Biochemist: The target is a bacterial protein containing a pyridoxamine 5'-phosphate oxidase N-terminal domain, and the binder is a 64-residue minibinder.

Target: MPVTQSDIAPLTDAALWGYLEKAKTMRLATVTGRQAIEVSPIWFVVRLETIYFPIDPTVGDPGRAATPASRHLPVLDSNKGRVSAVIDDGEDLTNFRGVQLAGKASAVENSNLTEELLDLVLEKYFYIGHPHLEHYLSRGAVELRRWFCLVPDRIDGWDRRLLPQPPILERRILPPHLRGND

Starting binder: MERFDLDDFDDLSRLLDEIYRLQSRVARRRGAGPYSFDGVTVEVSGPPPPYFSFRYPLSKVKQS

A model of the two together, with the target as the first chain:
């Protein structure tokens, strides 16, 4: 069910960044090849009030299959490419809280920065003994991993849990046989 | 393209509503896909809770 901008409470800047630091998945959207809109789940991290995200172009064994997220790379690698994204709580199939954004992506090539970003991803998404950790840190995976800074020119947030709630019980929501007409 | 603008949040919201509807349909199925619904491709990945990737053809977006 769509929610209009007038139906939600806007987030403050502090609430926005607090939400973004904890939220797990960004749905990144790009128009690729003039034929399709690609929408993929992407991990992301927040550093100094800035969103960064990695793209792994291939899955691991049995080798070199392109990831769905890699379909964004032609747009992300262009200096004119536009991206849009939604970060929300869609995991439980409700959309009570989220952030929409649009802008550009900028490649991150500074190795000191990408090492910091990797550490942030490990802190956010991995734990000791995680079954995929060794592959994620393998030299081949790290060397192929692409990093981007999301540079939004528009950000809107919502939190429907901040809206007034309806009364828990109203006479008209009772079944007819419980309204005292017997 | 001329009836859909990815930078327009109302257009993006309509796309996401369709995506959530398709996600519900795919969540009732078994396997990673790919699945196709009227030209929209859906792939399922990751451990629970699963991730859903979509390829939404522009011809479908231009339909009124």
């Amino acid at each position: 069910m769509p929610v209009t901008q007038s139906d939600i409470a806007p987030l403050t800047d502090a609430a926005l960044w607090g939400y973004l630091e904890k939220a797990k998945t960004m749905r990144l959207a790009t128009v690729t090849g003039r034929q399709a809109i690609e929408v993929s789940p992407i991990w992301f991290v927040v550093r100094l009030e800035t969103i960064y995200f990695p793209i792994d172009p291939t899955v691991g064994d049995p080798g070199r299959a392109a990831t769905p997220a890699s379909r964004h790379l032609p747009v992300l690698d262009s200096n004119k490419g536009r991206v849009s994204a939604v970060i929300d709580d869609g995991e439980d199939l409700t959309n009570f809280r989220g952030v929409q954004l649009a802008g550009k992506a900028s490649a991150v090539e500074n190795s000191n920065l990408t090492e910091e970003l990797l550490d942030l991803v490990l802190e956010k998404y991995f734990y000791i003994g995680h079954p995929h950790l060794e592959h994620y840190l393998s030299r081949g995976a790290v060397e192929l991993r692409r990093w981007f800074c999301l540079v939004p020119d528009r950000i809107d947030g919502w939190d429907r849990r901040l809206l007034p709630q309806p009364p828990i019980l109203e006479r008209r929501i009772l079944p007819p046989h419980l309204r005292g007409n017997d | 393209m001329e009836r859909f603008d990815l930078d327009d949040f109302d257009d993006l919201s309509r796309l996401l509503d369709e995506i959530y509807r398709l996600q519900s349909r795919v969540a009732r199925r078994r396997g990673a896909g790919p699945y196709s619904f009227d030209g929209v491709t859906v792939e399922v990945s990751g451990p629970p809770p699963p991730y859903f990737s979509f390829r939404y053809p522009l011809s479908k977006v231009k339909q009124s």

What is the site like?

Structural biologist: It is mostly β-sheet, with hydrophobic target residues such as Ile37, Val39 and Val86 bordered by charged ones, including Arg71, Arg82 and Asp88. The binder lays a helix across it and pairs a strand with its edge. All structures and binding effects here are computational estimates, untested by experiment.

Biochemist: What does P57E do in the first trial?

Structural biologist: Binder Pro57, in a loop, grazes target Gln35 and Ala36. The edit is predicted to weaken binding, and no reliable pose emerges. Proline's rigidity may help hold the adjoining strand in place.

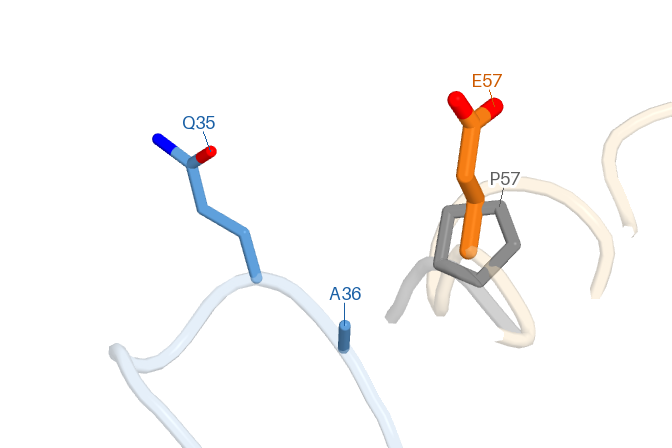
P57E beside target Gln35 and Ala36, with the old side chain gray, the new one orange and target residues blue. Each close-up shows one of several predicted models, with close polar atoms joined by dashes; the text follows the consensus of the predictions, so the two can differ.

Biochemist: And P49F?

Structural biologist: Binder Pro49, also in a loop, has no consistent target contact. Predicted binding is about unchanged. The new ring meets target Ile42 and Trp43, but binder Tyr51 loses its hydrogen bond to Trp43, so gains and losses may cancel.

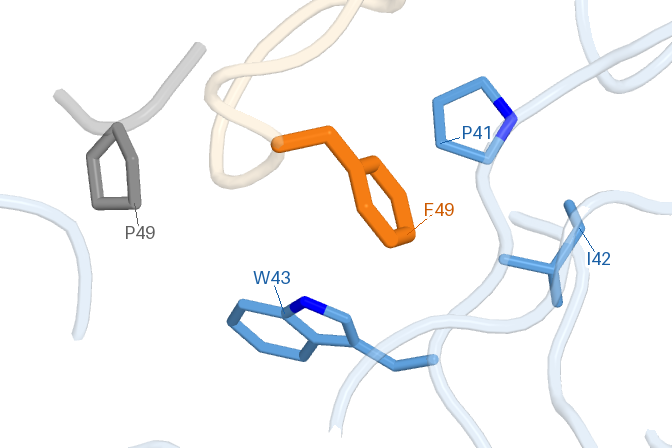
P49F with target Pro41, Ile42 and Trp43, the old binder laid onto the new pose.

Biochemist: What about I19V with R55A?

Structural biologist: In the binder, helical Ile19 touches target Val39. Arg55, on the pairing strand, lies against target Ala36 and Glu38, near the like charge of Arg71. The pair is expected to reduce affinity, and the binder's placement becomes uncertain. Both edits trim contacting side chains, and either could be responsible.

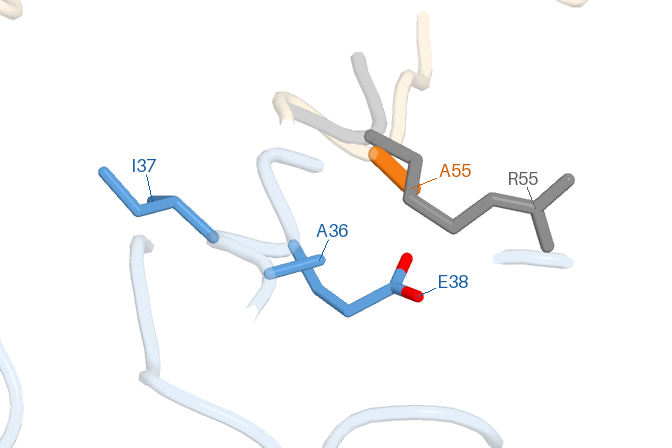
R55A with target Ala36, Ile37 and Glu38.

Biochemist: How does F52I fare?

Structural biologist: Binder Phe52, on that same strand, only brushes target Arg27, Val39 and Pro41. The variant is a poorer predicted binder, without a dependable pose. Such light contacts hardly explain that; perhaps the aromatic ring supports the binder's own fold.

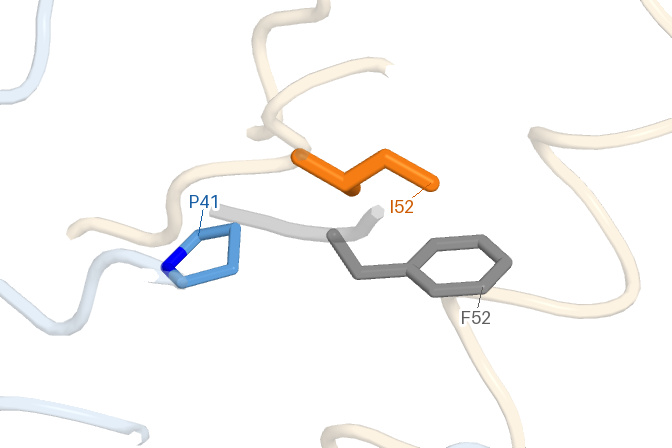
F52I beside target Pro41.

Biochemist: What happens with D7E?

Structural biologist: Binder Asp7, in the loop before the helix, forms a salt bridge with target Arg82. The edit is predicted to strengthen binding greatly, making this the best design so far. The pose shifts, and Glu7 has no consistent contact. Binder Asp10 takes over the bridge to Arg82, and binder Phe9 reaches target Ala29 and Ile37 as binder Leu6 leaves Ala29. The gain may come from this repositioning, though the contacts don't explain its size.

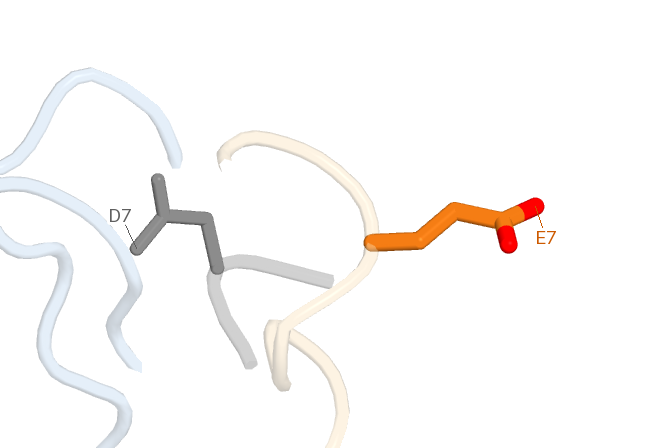
D7E, with the old binder laid onto the new pose and no target residue close enough to draw.

Biochemist: Building on that, what of S13D with Y20A?

Structural biologist: Both sit in the binder's helix. Ser13 hydrogen-bonds to target Gln100 and touches Trp158, while Tyr20 hydrogen-bonds to target Asp88 and Gly90 and rests along that loop. Together the edits are predicted to diminish binding sharply, leaving no trustworthy pose. Losing tyrosine's reach or putting a charge at position 13 could each be costly.

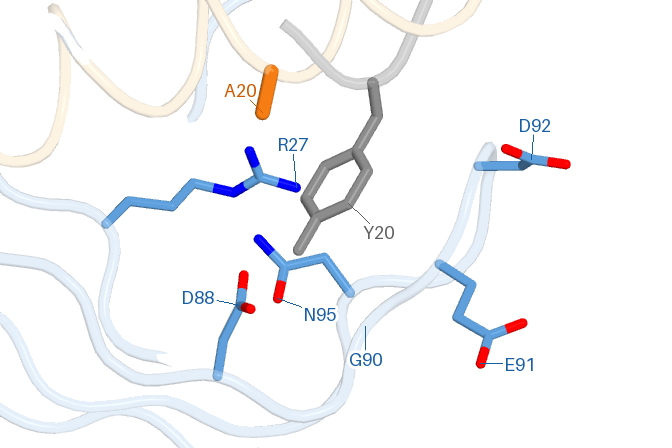
Y20A laid onto the earlier pose, with target residues including Asp88, Gly90 and Glu91.

Biochemist: And F52Y with L58A?

Structural biologist: Binder Phe52 skims target Val39 and Pro41. Binder Leu58, in the loop after the pairing strand, touches target Gln35 and Ile37, with a backbone hydrogen bond to Gln35. This pair is expected to enhance affinity, and both edits join the best design so far. Tyr52 keeps the same light contacts, and Ala58 still touches Gln35. The pose moves again, bringing binder Leu6 onto target Ala29, Thr30 and Ile37. A smaller residue 58 might make room for that, but neither edit is tested alone.

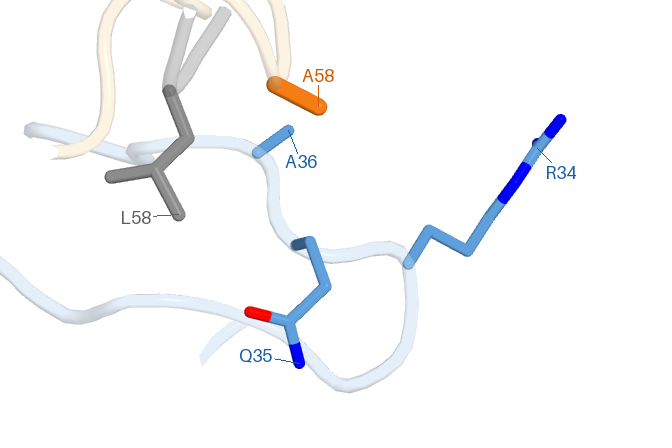
L58A with target Arg34, Gln35 and Ala36, the old binder laid onto the new pose.

Biochemist: What about L6M with E43N?

Structural biologist: Binder Leu6 now nestles among target Ala29, Thr30, Val31 and Ile37, its backbone hydrogen-bonded to Ser84. Binder Glu43, on another strand, touches target Pro68 and forms a salt bridge with Arg71. The result is a much poorer predicted binder that cannot be placed reliably. Asparagine removes the bridge's negative charge, and flexible methionine may fit less snugly; their effects can't be separated.

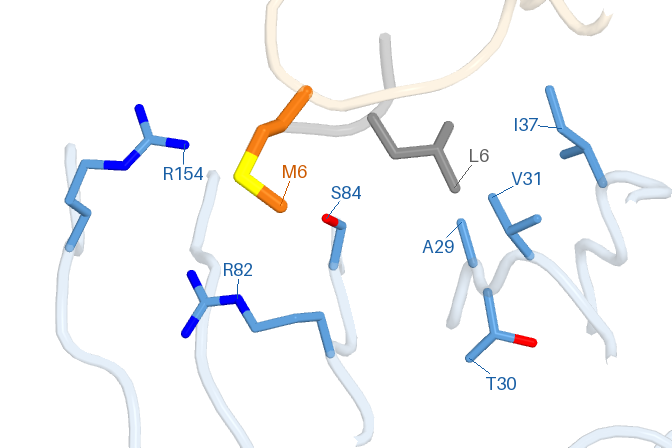
L6M laid onto the earlier pose, with target residues including Ala29, Thr30, Val31 and Ile37.

Biochemist: How about F9D with Y20Q?

Structural biologist: Binder Phe9, early in the helix, contacts target Val3, Gln100, Asp156 and Trp158, among others, and binder Tyr20 hydrogen-bonds to target Asp88. Expected affinity is greatly reduced. In a shifted pose, Asp9 makes no lasting contact, while Gln20 moves to target Gln100 and the backbone of Leu101. Losing both rings probably unseats the helix, and a negative charge near Asp156 may add to that.

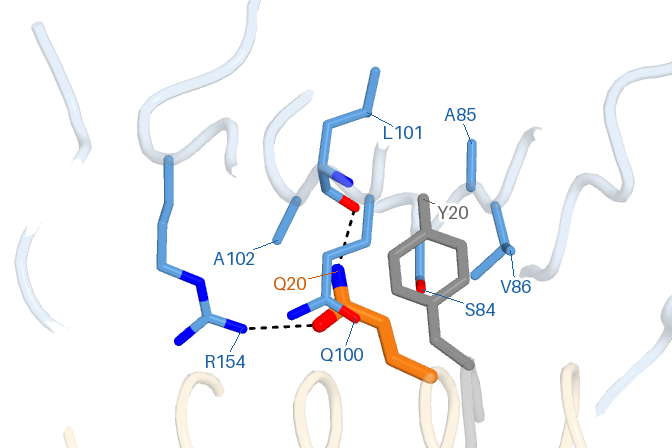
Y20Q with target residues including Gln100 and Leu101, the old binder laid onto the new pose.

Biochemist: What does E7I with I19V give?

Structural biologist: In the best design so far, binder Glu7 forms a salt bridge with target Arg82 and a backbone hydrogen bond to Arg154. Binder Ile19 touches target Val39. The edits are predicted to weaken binding severely. Ile7 turns to target Ile37 and Ser84, binder Leu6 leaves its hydrophobic patch, and Val19 loses regular contact. The loop seems to slip out of register, though shortening residue 19 may also matter.

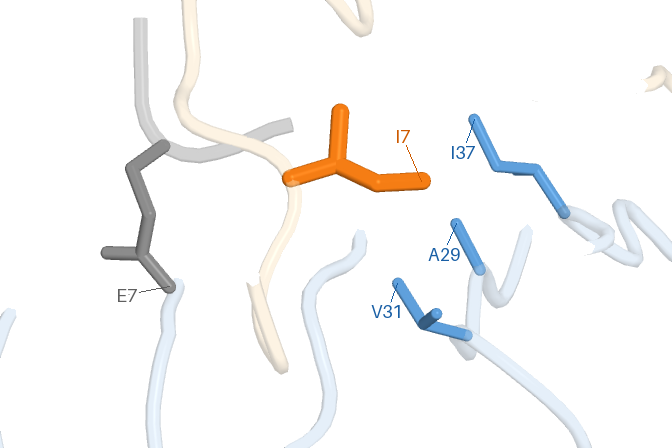
E7I with target Ala29, Val31 and Ile37, the old binder laid onto the new pose.

Biochemist: And E7L with R14A?

Structural biologist: Binder Glu7 starts with those same bonds, and binder Arg14, in the helix, just grazes target Pro2. This combination is expected to reduce affinity substantially. Ala14 makes no regular contact. Like isoleucine, Leu7 goes to target Ile37 and Ser84, while binder Leu6 moves toward Arg82. The repeated pattern suggests that a hydrophobic residue 7 competes for Leu6's place.

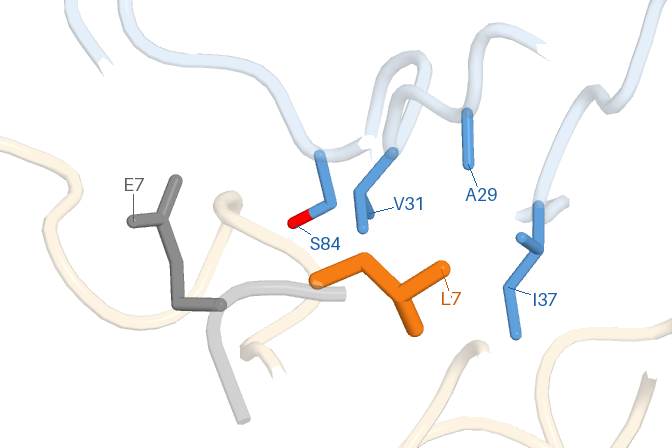
E7L with target Ala29, Val31, Ile37 and Ser84, the old binder laid onto the new pose.

Biochemist: What about E7M with E43W?

Structural biologist: These binder glutamates pair with target Arg82 and Arg71, respectively. Replacing both is predicted to diminish binding greatly, and no convincing pose remains. Neither new side chain can form a salt bridge, a plausible cause, though their shares are unknown.

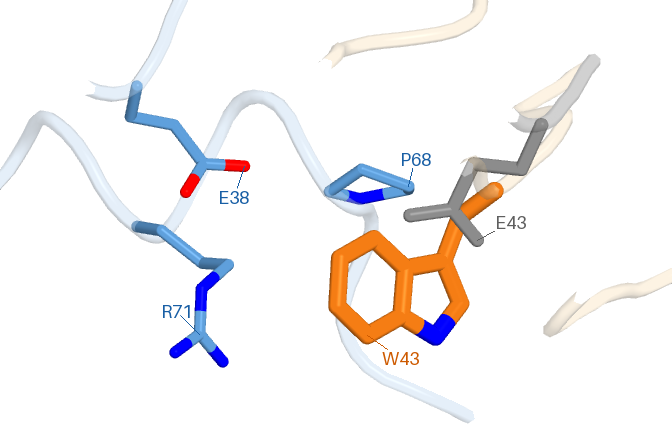
E43W with target Glu38, Pro68 and Arg71.

Biochemist: What does Y20R do alone?

Structural biologist: Binder Tyr20 hydrogen-bonds to target Asp88 and lies along Gly90 and Glu91. Expected affinity barely changes, so tyrosine stays. Arg20 forms a salt bridge with Asp88 but approaches positively charged target Arg27. The bridge may simply make up for the lost tyrosine contacts.

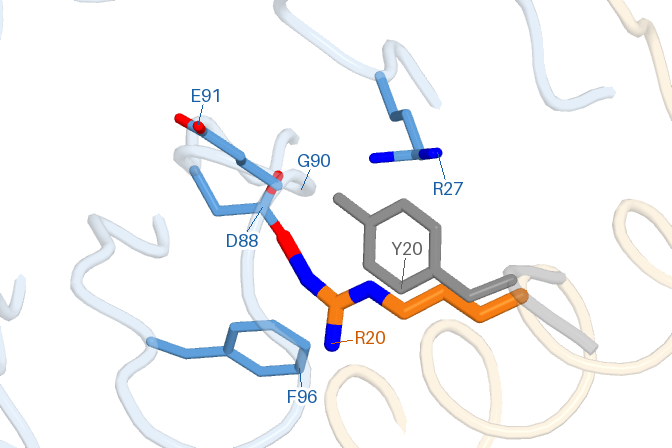
Y20R with target residues including Arg27, Asp88, Gly90 and Glu91.

Biochemist: And F54Y?

Structural biologist: Binder Phe54 pairs backbone to backbone with target Val39. Tyrosine makes a far poorer predicted binder, with no well-defined pose. Backbone bonding doesn't explain this; the added hydroxyl may lack room or a polar partner.

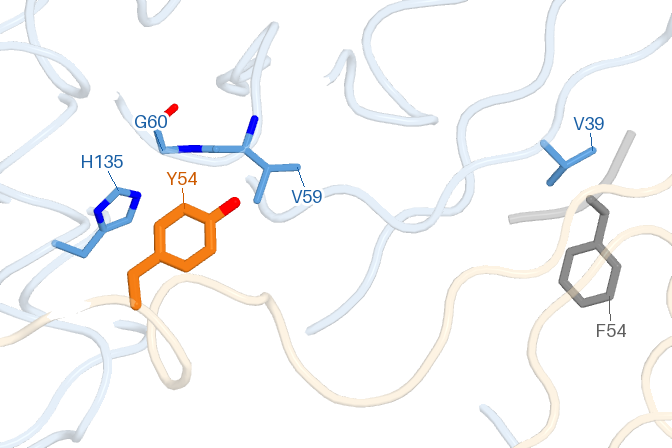
F54Y laid onto the earlier pose, with target Val39, Val59, Gly60 and His135.

Biochemist: How does P48D fare?

Structural biologist: Binder Pro48, in a loop, touches target His132. The edit is predicted to boost binding and is carried into the best design so far. Asp48 has no persistent contact, and binder Phe9 and Ser13 lose hydrogen bonds to target Gln100, so the contacts leave the gain unexplained.

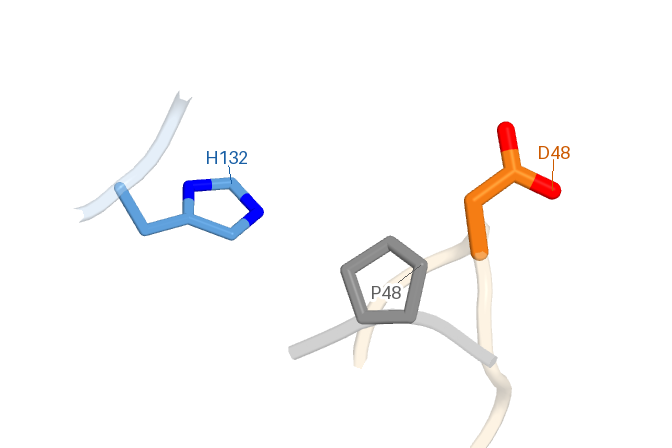
P48D beside target His132.

Biochemist: What does Y20R do on that background?

Structural biologist: Binder Tyr20 now touches target Arg27 as well as Asp88, Gly90 and Glu91. The edit again leaves predicted binding much the same and is not kept. Arg20 forms its bridge to Asp88, while binder Phe54 loses its packing against target Val39. Either long side chain seems able to engage Asp88.

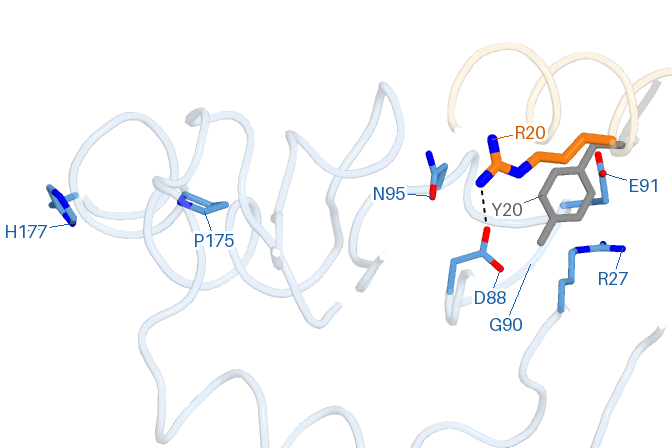
Y20R with target residues including Arg27, Asp88, Gly90 and Glu91.

Biochemist: Which design comes out best overall?

Structural biologist: The one carrying D7E, P48D, F52Y and L58A. It is a far better predicted binder than the start, with a confidently modelled interface.

Final binder: MERFDLEDFDDLSRLLDEIYRLQSRVARRRGAGPYSFDGVTVEVSGPDPPYYSFRYPASKVKQS

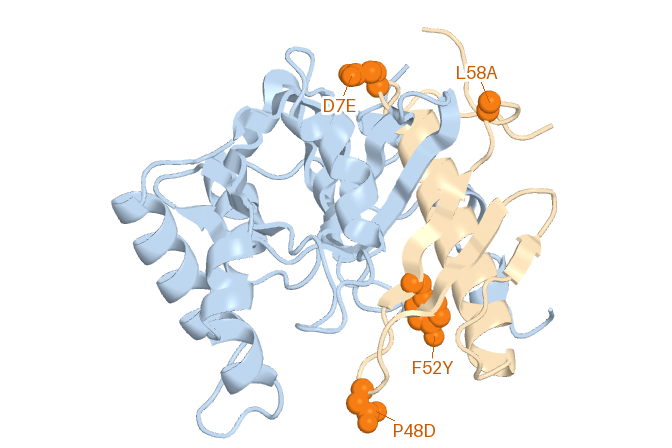
The final complex, with the target pale blue, the binder pale orange and side chains that differ from the start as orange spheres.

Biochemist: So what does this target want from a binder?

Structural biologist: The predictions favor a strand whose Phe54 and Tyr56 pair with the backbone of target Val39 and Ile37, flanked by hydrophobic contacts. Binder Leu6 covers the target's Ala29 patch, Phe9 lies by target Gln100 and Leu101, Leu12 and Leu16 meet target Val86, and Ile19 meets Val39.

At the edges, they favor binder glutamates at 7 and 43, facing target Arg82 and Arg71, and tyrosine or arginine at 20 for target Asp88. They also favor Asp48, and an aromatic residue 52 combined with a small residue 58.

On single-edit evidence, they disfavor Glu57, Ile52 and Tyr54 in the binder. Paired edits also warn, less conclusively, against a hydrophobic residue 7, an uncharged residue 43, aspartate at 9 or 13, and shorter side chains at 19 and 20.